# Fitting a nanobody to a surface of mixed chemistry

Nonpolar side chains gain from being buried, while charged ones pay for losing water unless they find a partner. How can a binder satisfy both when they sit side by side? That is the problem posed by this site on NADH dehydrogenase [ubiquinone] 1 alpha subcomplex assembly factor 3 from Orobanchaceae. All structures and binding effects here are computed, not measured.

Target sequence: MAVRQRAVAALPTLMRALKKEAPPHHSTALPSLRRAFSLYDQINLIDNVPEDQLRFQQFDDTWFKVNGVKYEGSLLCVGNLVMSWAPQKFSDITVESLSIFKTLRPVPEILILGCGKYIQPVKPEIRTFIRSTGMKLEAVDSRNAASTYNILNEEGRIVAAALIPYGVDS

Starting nanobody: QVQLVESGGGLVQPGGSLRLSCAASGFTFSSSFMNWYRQVPGQGLEWVTSIFASGFTLYADSVKGRFTVSRDNPKSTVSLQMNSLKPEDTGVYYCMALDFDGGVRRHWGQGTQVTVSS

Co-folded model of the target and the binder:
């Protein structure tokens, strides 16, 4: 199934990596497969929507509603891709959890980081990593993040969102 | 309640400049996501620029390098400096706010007419 991604010509490579891992499973580790395994520890593809339809519609304490579907837990979104994201709270966020942004091409203009219920100070190592990718970083509460992502994604900007559910307050 | 009031529109010759202003009230401005859109004759509503609460900005390709958006949080205003204006910039310019008081809401101003014509 081909997935159209308005914002990321390089995402077909990521999509191939995510889809190739299903058969055979990740039991045999080559260096490139180990890197793909590490990515799967942090993210999984949940859904892939048409280019102009990805929209956060509702937010609750533990889930987001995207294009009529509820997704439990943290999400990472780039263009029309919706991915599960391993961090369950803001303090769980690591450079590894954001490592997808080292390989994405084109690099999003900005990463909108949804901290959960409240804005939280971003660890220096995370700021340094994001700066090294060329992205700007906007850290806000998760309702702000999801709604801002909608506006910019609708206008065809290449943006990413990394969202902790709204009810999480640390 | 919530109000967004645009001003500063008018008639200007090609190559000229205008500064639009949007005065906001009735919501927490300093945390809001502020936007400018325009309605160009014969076309739909076009996004022009955004400014984040942090001050980061993004611009449509058609205006990048010519337009500068800024915000003044103490005065609850967002401004759009438009330089090197072209006839295709003619339209009604709208301020749009995404505010987060109690819920997520979009607010639109009434618009201000910009006409670029000799």
């Amino acid at each position: 199934m081909a997935v159209r991604q308005r914002a990321v010509a390089a995402l077909p490579t990521l999509m191939r990596a995510l889809k190739k891992e299903a058969p055979p499973h990740h039991s045999t580790a080559l260096p490139s497969l180990r890197r793909a395994f590490s990515l799967y520890d942090q993210i999984n593809l949940i859904d892939n929507v048409p280019e102009d339809q990805l929209r956060f519609q509702q937010f609750d304490d533990t889930w987001f509603k995207v294009n009529g579907v509820k997704y439990e837990g943290s999400l990472l979104c780039v263009g029309n891709l919706v991915m599960s994201w391993a961090p369950q709270k803001f303090s769980d966020i690591t450079v590894e959890s954001l490592s997808i942004f080292k390989t994405l091409r084109p690099v999003p203009e900005i990463l909108i980081l949804g901290c959960g219920k409240y804005i939280q100070p971003v660890k220096p190592e995370i700021r340094t990593f994001i700066r090294s990718t060329g992205m700007k970083l906007e850290a806000v509460d998760s309702r702000n993040a999801a709604s801002t992502y909608n506006i910019l994604n609708e206008e065809g900007r290449i943006v990413a969102a990394a969202l902790i559910p709204y009810g999480v307050d640390s | 309640q919530v109000q967004l009031v645009e001003s500063g529109g008018g008639l200007v010759q090609p190559g000229g400049s205008l500064r639009l202003s949007c005065a906001a009230s009735g919501f927490t401005f300093s945390s809001s996501f502020m936007n400018w859109y325009r309605q160009v004759p014969g076309q739909g509503l076009e996004w022009v620029t955004s400014i984040f609460a942090s001050g980061f900005t993004l611009y449509a390709d058609s205006v990048k390098g010519r337009f500068t958006v800024s915000r003044d949080n103490p005065k609850s205003t967002v401004s759009l400096q438009m330089n090197s204006l072209k006839p295709e910039d003619t339209g009604v310019y709208y301020c749009m706010a995404l505010d987060f008081d109690g819920g997520v809401r979009r607010h639109w101003g009434q618009g201000t007419q910009v006409t670029v014509s000799s």

Numbering runs sequentially along each chain, without an antibody scheme. On the target, a helical face bearing Thr148, Ile151 and Leu152 lies near strand residues Ile110, Lys136 and Glu138.

Every swap is made in the nanobody, whose binding loops are CDR1, CDR2 and CDR3. Each variant is built on and compared with the reference, the best design so far, and its swaps are kept only if it does better.

## Variant 1

Problem: Would S54N, in CDR2, change how the nanobody is predicted to bind?

Solution: Yes, it is predicted to bind far more weakly. Ser54 hydrogen-bonds to target Glu138, whereas the Asn54 variant cannot be placed reliably on the target. Asparagine can also donate hydrogen bonds, but its longer side chain may not fit where the small hydroxyl does.

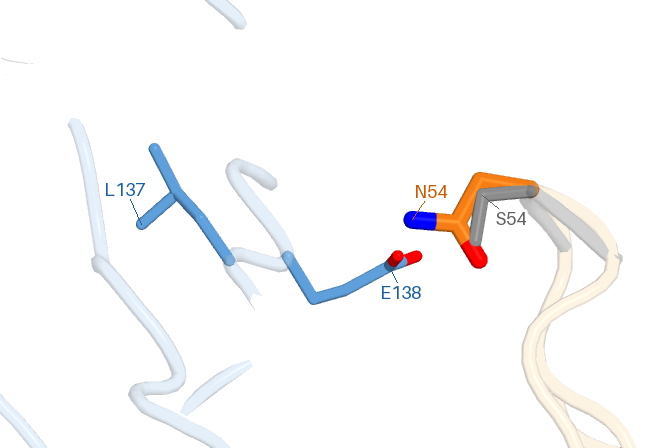
S54N near target Leu137 and Glu138, with the old side chain gray, the new one orange and target residues blue. Dashes in these pictures mark polar contacts in a single prediction; only those that persist from model to model count as bonds in the text.

## Variant 2

Problem: Does F33Y/F52M, in CDR1 and CDR2, strengthen predicted binding?

Solution: No, predicted binding gets much weaker. Phe33 rests on target Thr148, Ile151 and Leu152, while Phe52 covers target Ile110, Glu138, Thr148 and Leu152. The variant has no dependable binding geometry. Either burying a hydroxyl or trading a rigid ring for a flexible chain could disturb this largely nonpolar cluster.

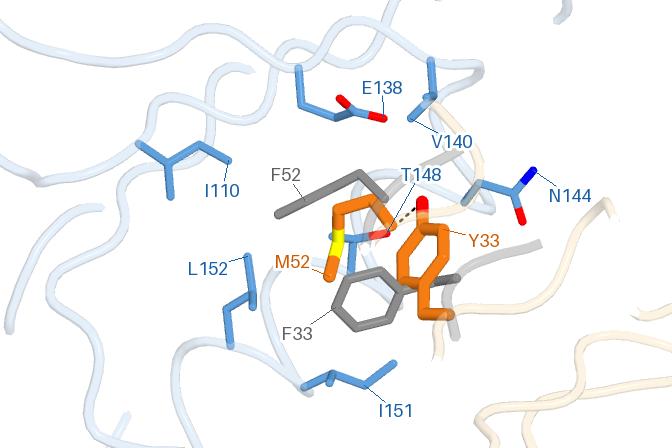
F33Y/F52M among target Ile110, Thr148, Ile151 and Leu152.

## Variant 3

Problem: Does F100M, in CDR3, reduce predicted binding?

Solution: No, it holds in the model. Met100 lies against target Asn144 as Phe100 does, but lacks the backbone hydrogen bond to target Arg143. Elsewhere, binder Val104 gains contact with target Ser147, and binder Tyr37 loses its hydrogen bond to target Glu155. An aromatic ring seems optional here.

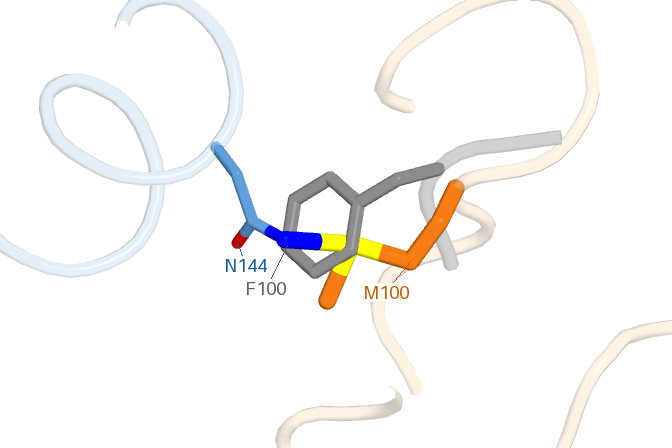
F100M beside target Asn144.

## Variant 4

Problem: Is S50P/R106Q, in CDR2 and CDR3, expected to be enhancing, neutral or detrimental for affinity?

Solution: Strongly detrimental, by prediction. Ser50 only grazes target Leu152, while Arg106 forms a salt bridge with target Glu154, close to the like-charged target Arg55. No trustworthy complex emerges after the swaps. Proline restricts the backbone and glutamine removes the charge, but their effects cannot be separated.

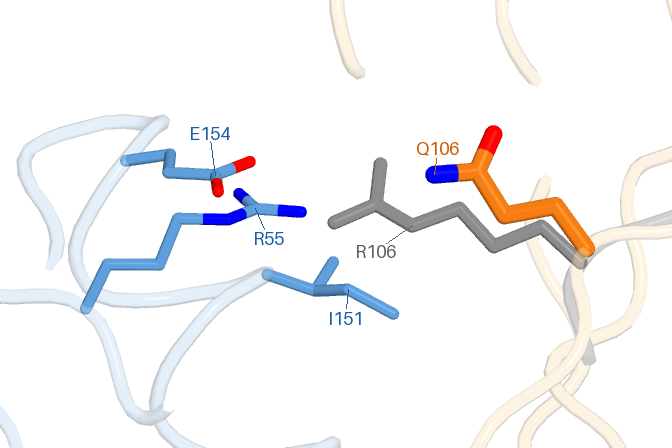
R106Q near target Arg55, Ile151 and Glu154.

## Variant 5

Problem: Briefly, what does F33H/R106Y, in CDR1 and CDR3, do to predicted binding?

Solution: It impairs it severely. A polar ring replaces Phe33 over target Ile151 and Leu152, and an uncharged tyrosine cannot keep Arg106's salt bridge to target Glu154. The model finds no convincing placement, and either swap could be responsible.

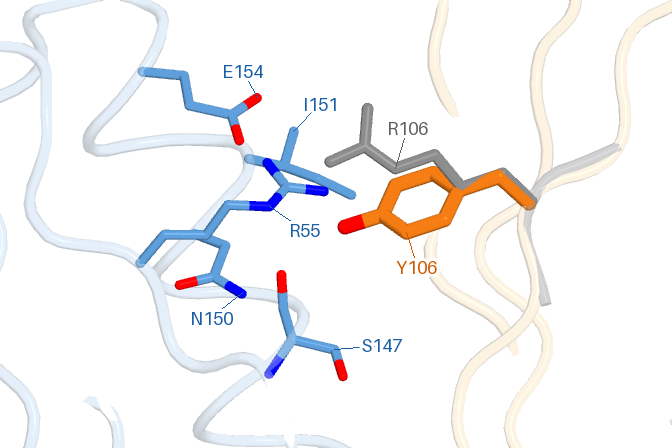
R106Y near target Arg55, Ile151 and Glu154.

## Variant 6

Problem: Is S54N/G102Q, in CDR2 and CDR3, a good or a bad idea for binding?

Solution: A bad idea, as predicted binding drops sharply. In the reference, Ser54 bonds to target Glu138 and Gly102 just brushes target Arg143. The variant's position on the target is uncertain. S54N fares as poorly alone, so glutamine offers no rescue, and its own effect is unknown.

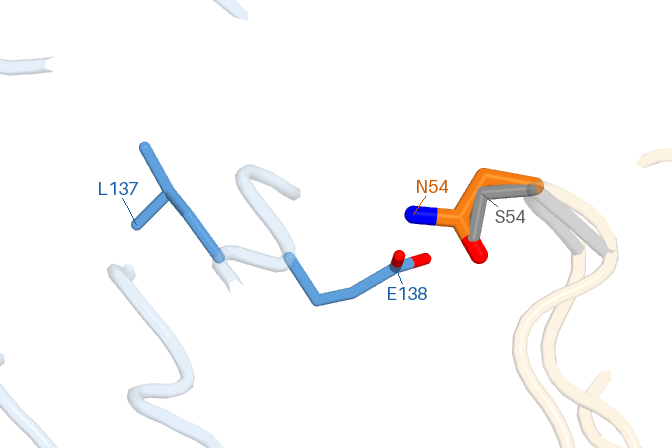
S54N near target Leu137 and Glu138.

## Variant 7

Problem: Would F33H alone, in CDR1, leave the nanobody binding any differently in the model?

Solution: Yes, far more weakly, by prediction. Phe33 covers target Thr148, Ile151 and Leu152, and with histidine no reliable complex forms. The smaller ring carries nitrogens that need polar partners, probably a poor match for this greasy patch. This swap is enough to account for variant 5.

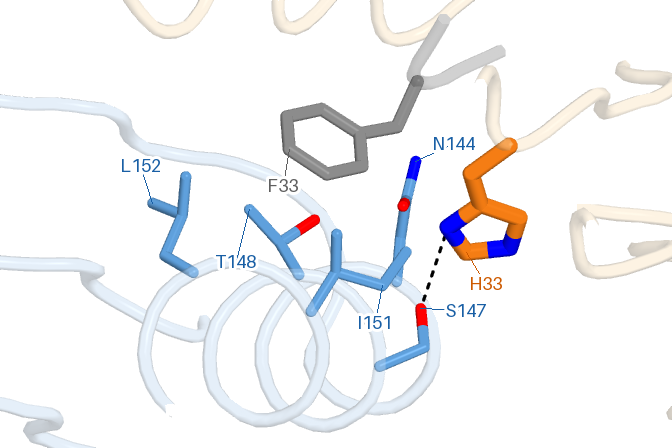
F33H facing target Thr148, Ile151 and Leu152.

## Variant 8

Problem: Does F52Y/R106Y, in CDR2 and CDR3, strengthen predicted binding?

Solution: No, it is predicted to be much weaker, and the nanobody docks differently. Tyr52 hydrogen-bonds to target Ser147 instead of covering the patch around target Ile110 and Leu152. Tyr106, without the salt bridge to target Glu154, meets target Glu138 and Val140 and hydrogen-bonds to target Thr148. The new contacts evidently do not repay the loss of the original arrangement.

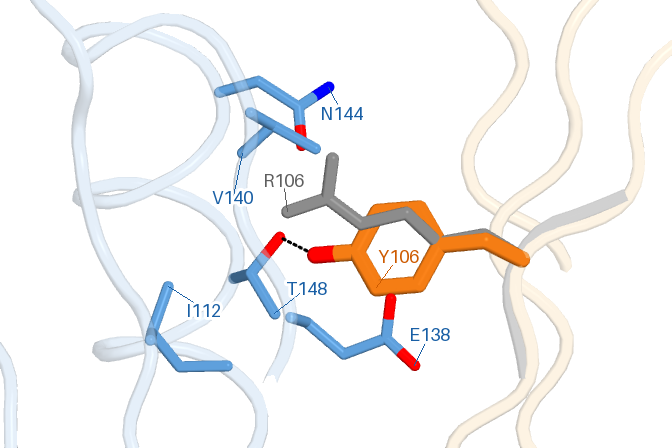
R106Y with target Glu138, Val140 and Thr148.

## Variant 9

Problem: Does S31K/F56R, in CDR1 and CDR2, reduce predicted binding?

Solution: Yes, it greatly reduces it in the model. Ser31 makes a backbone hydrogen bond to target Asn144, and Phe56 leans on target Lys136. The variant adopts another orientation, with Lys31 skimming target Arg157. Arg56 contacts target Ile151 and pairs with target Glu154, near target Arg55. A positive charge beside Lys136 may disfavor the original orientation, though neither swap is tested alone.

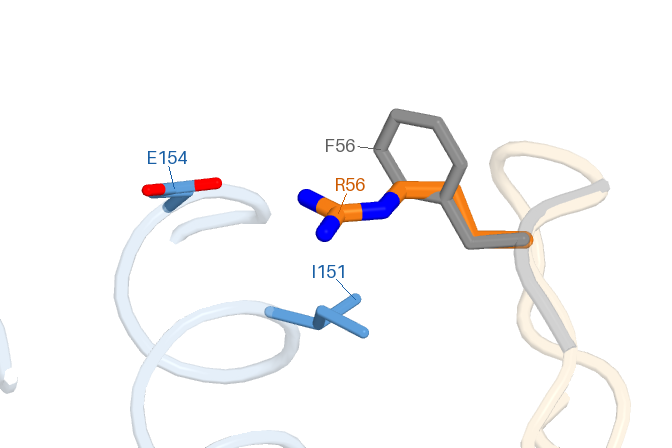
F56R with target Ile151 and Glu154.

## Variant 10

Problem: Classify the expected effect of F52P/M96Y, in CDR2 and CDR3: enhancing, neutral or detrimental?

Solution: Highly detrimental to predicted affinity, with no well-defined complex. Proline cannot match Phe52's reach from target Ile110 to Leu152, and tyrosine is bulkier and stiffer than Met96, which sits on target Ile151. A cavity, crowding or both could be at work.

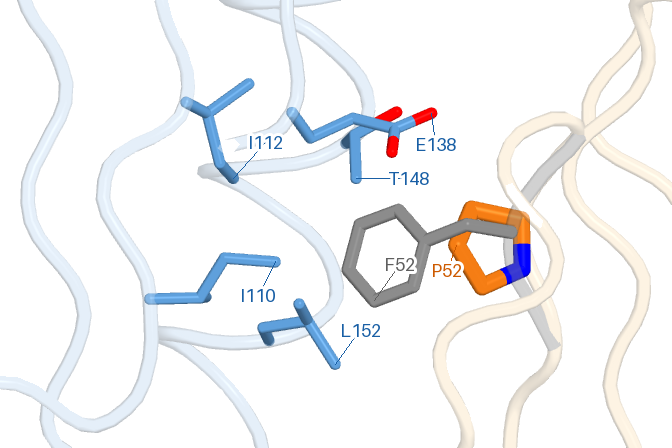
F52P near target Ile110, Glu138, Thr148 and Leu152.

## Variant 11

Problem: In short, how does F33W/L98Y, in CDR1 and CDR3, affect predicted binding?

Solution: It impairs it greatly. Phe33 and Leu98 share target Ile151, and Leu98 also touches target Ser147. With both enlarged, the nanobody finds no credible fit. Larger rings bury more surface only where there is room, and this helical face may not offer enough.

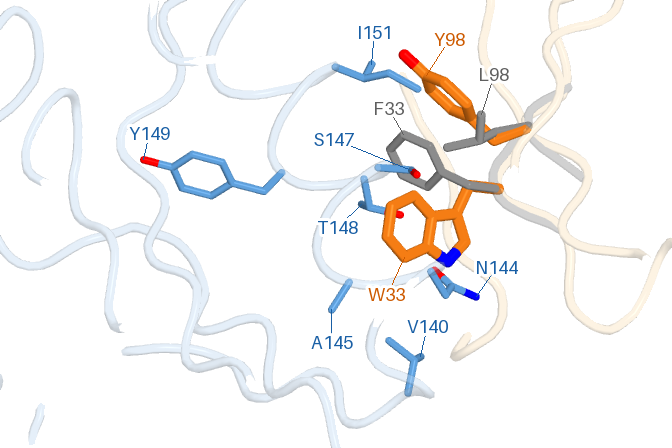
F33W/L98Y around target Ser147, Thr148 and Ile151.

## Variant 12

Problem: Good idea or bad idea for binding: F52H/F100Y, in CDR2 and CDR3?

Solution: Bad idea; predicted binding falls steeply, and the docking is unreliable. Both rings become more polar, at position 52 over target Ile110 and Leu152 and at position 100 beside target Asn144. Since position 100 tolerates methionine, His52 is the likelier cause, though that remains an inference.

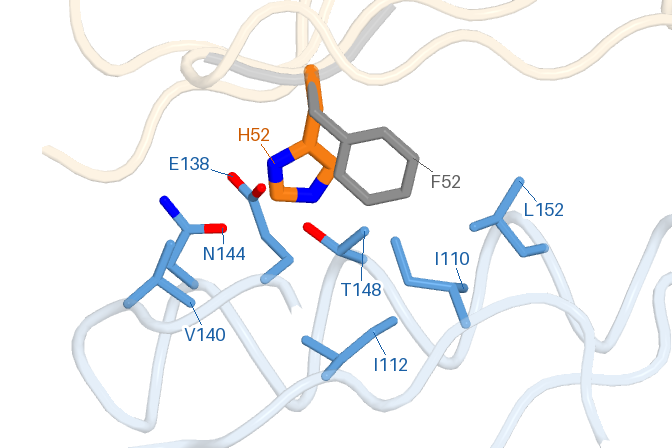
F52H near target Ile110, Glu138, Thr148 and Leu152.

## Variant 13

Problem: Would F100N/R106K, both in CDR3, change how the nanobody is predicted to bind?

Solution: No, predicted binding is essentially unchanged, although the nanobody shifts. Asn100 only grazes target Asn144 and loses the backbone bond to target Arg143. Lys106 brushes target Ile151, giving up both the salt bridge to target Glu154 and the proximity to target Arg55. Binder Val104 gains target Phe59, and binder Tyr37 loses its bond to target Glu155. Relieved repulsion and new packing may offset the losses.

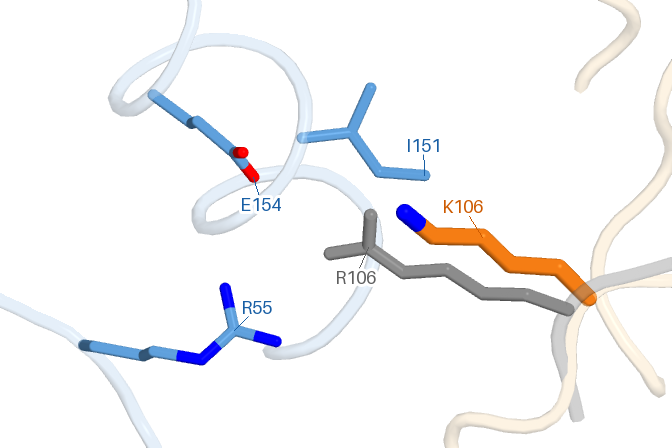
R106K near target Arg55, Ile151 and Glu154.

## Variant 14

Problem: Does S31G/V104T, in CDR1 and CDR3, strengthen predicted binding?

Solution: Yes, predicted binding strengthens, and this variant becomes the reference. Gly31 keeps only a light touch on target Asn144, losing Ser31's backbone hydrogen bond. As the nanobody shifts, Thr104 lies against target Phe59, whereas Val104 meets target Arg143. Glycine's flexibility or threonine's polarity may help the loops settle, but the contacts do not clearly explain the gain or assign it to either swap.

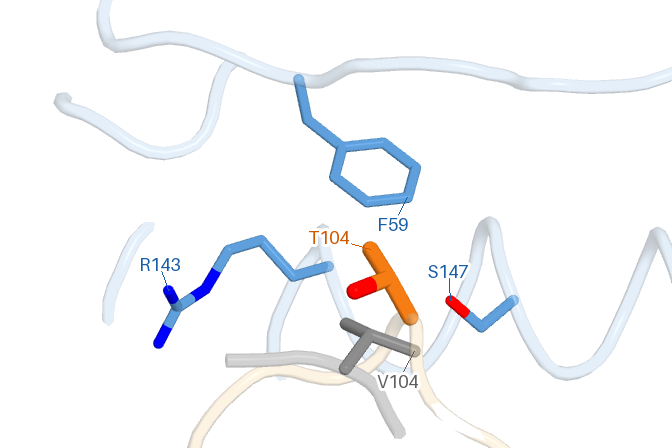
V104T among target Phe59, Arg143 and Ser147.

## Variant 15

Problem: Does F56Y/Y59A, both in CDR2, reduce predicted binding?

Solution: Yes, it is predicted to reduce it. Tyr56 keeps the contacts with target Ile110 and Lys136 that Phe56 makes in the new reference. The nanobody shifts, and Ala59 forms a backbone hydrogen bond to target Arg157, which binder Tyr59 only skims. These contacts leave the decline unexplained.

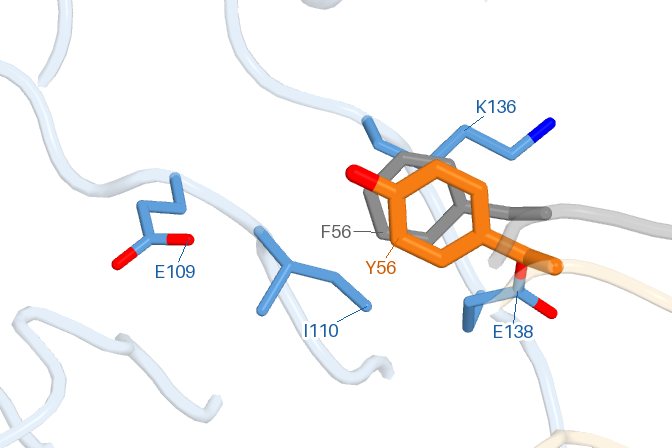
F56Y near target Ile110, Lys136 and Glu138.

## Variant 16

Problem: Is F33I/F56Y, in CDR1 and CDR2, expected to enhance affinity, leave it alone or harm it?

Solution: It is expected to harm it badly, and no dependable complex results. Isoleucine is nonpolar, but its branched shape may not replace Phe33's flat face on target Thr148, Ile151 and Leu152. F56Y, beside target Ile110 and Lys136, costs less in variant 15, which points to Ile33 without proving it.

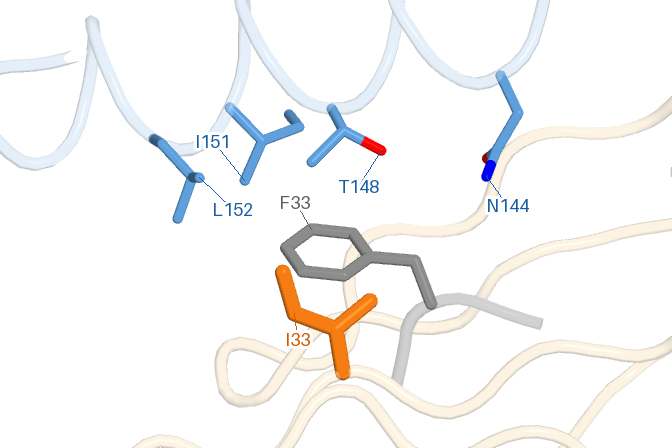
F33I facing target Thr148, Ile151 and Leu152.

## Variant 17

Problem: Briefly, what does L58V/M96Y, in CDR2 and CDR3, mean for predicted binding?

Solution: A large loss, with the nanobody's placement left uncertain. Valine shortens Leu58, which reaches target Glu109 and Leu152, while tyrosine may crowd Met96's place on target Ile151. Both variants carrying M96Y fare poorly, but each includes another swap.

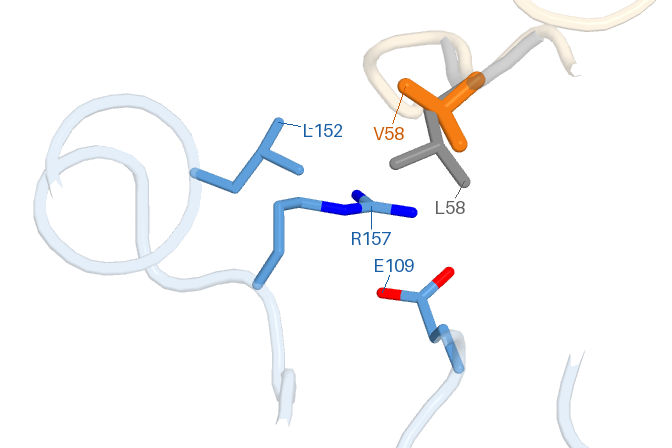
L58V near target Glu109, Leu152 and Arg157.

## Variant 18

Problem: Is F56T, in CDR2, a good or a bad idea for binding?

Solution: A good idea: predicted affinity rises, and the swap is kept. Thr56 gives up Phe56's contact with target Ile110, stays against target Lys136 and adds a hydrogen bond to target Glu138. Binder Thr57 gains a backbone hydrogen bond to Lys136, while framework Tyr37 and Trp47 gain packing on target Glu155 and Leu152, respectively. A small hydroxyl-bearing residue probably lets the loop approach this charged strand more closely.

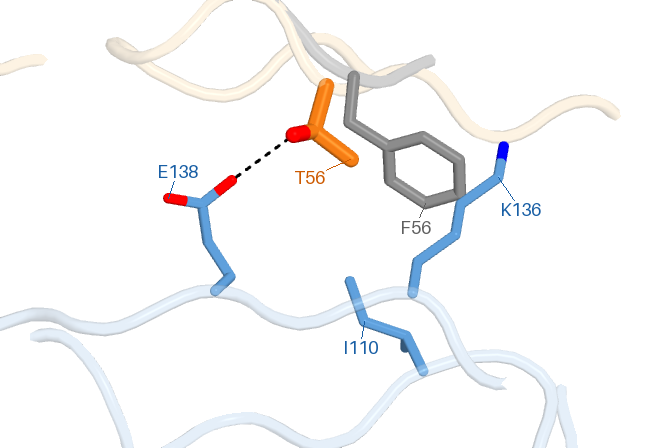
F56T with target Ile110, Lys136 and Glu138.

## What this target wants from a binder

The best design is variant 18, which carries S31G/F56T/V104T. It is predicted to bind far better than the starting nanobody, with a confidently modelled interface.

Final nanobody: QVQLVESGGGLVQPGGSLRLSCAASGFTFSGSFMNWYRQVPGQGLEWVTSIFASGTTLYADSVKGRFTVSRDNPKSTVSLQMNSLKPEDTGVYYCMALDFDGGTRRHWGQGTQVTVSS

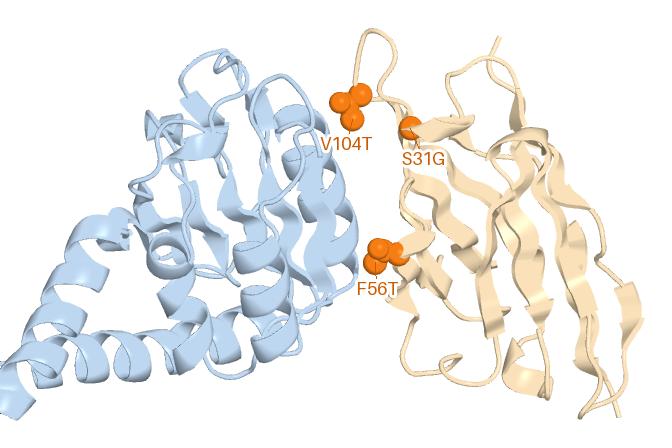
The final complex, with the target pale blue, the nanobody pale orange and the side chains that differ from the start as orange spheres.

The predictions favor a closely fitted nonpolar center. Binder Phe33 and Phe52 cover target Thr148, Ile151, Leu152 and Ile110, supported by binder Trp47, Leu58, Met96 and Leu98. Every variant altering either phenylalanine does far worse, although only F33H is tested alone.

At the target's Lys136 and Glu138, the predictions favor small hydroxyl side chains: binder Ser54 and Thr56 both bond to Glu138, and the backbone of Thr57 bonds to Lys136. On the other flank, binder Tyr37 bonds to target Glu155, while binder Asp61 and the backbone of Tyr59 engage target Arg157, despite the like-charged binder Lys64 nearby.

Parts of CDR3 look more forgiving. Position 100 accepts methionine, or asparagine together with Lys106, so the salt bridge from binder Arg106 to target Glu154 appears dispensable in that setting. Gly31 and Thr104 are favored as a pair.

The predictions argue against histidine at binder position 33 and asparagine at 54. More tentatively, they also argue against prolines at 50 or 52, added positive charge at 31 and 56, and bulkier rings crowded around target Ile151.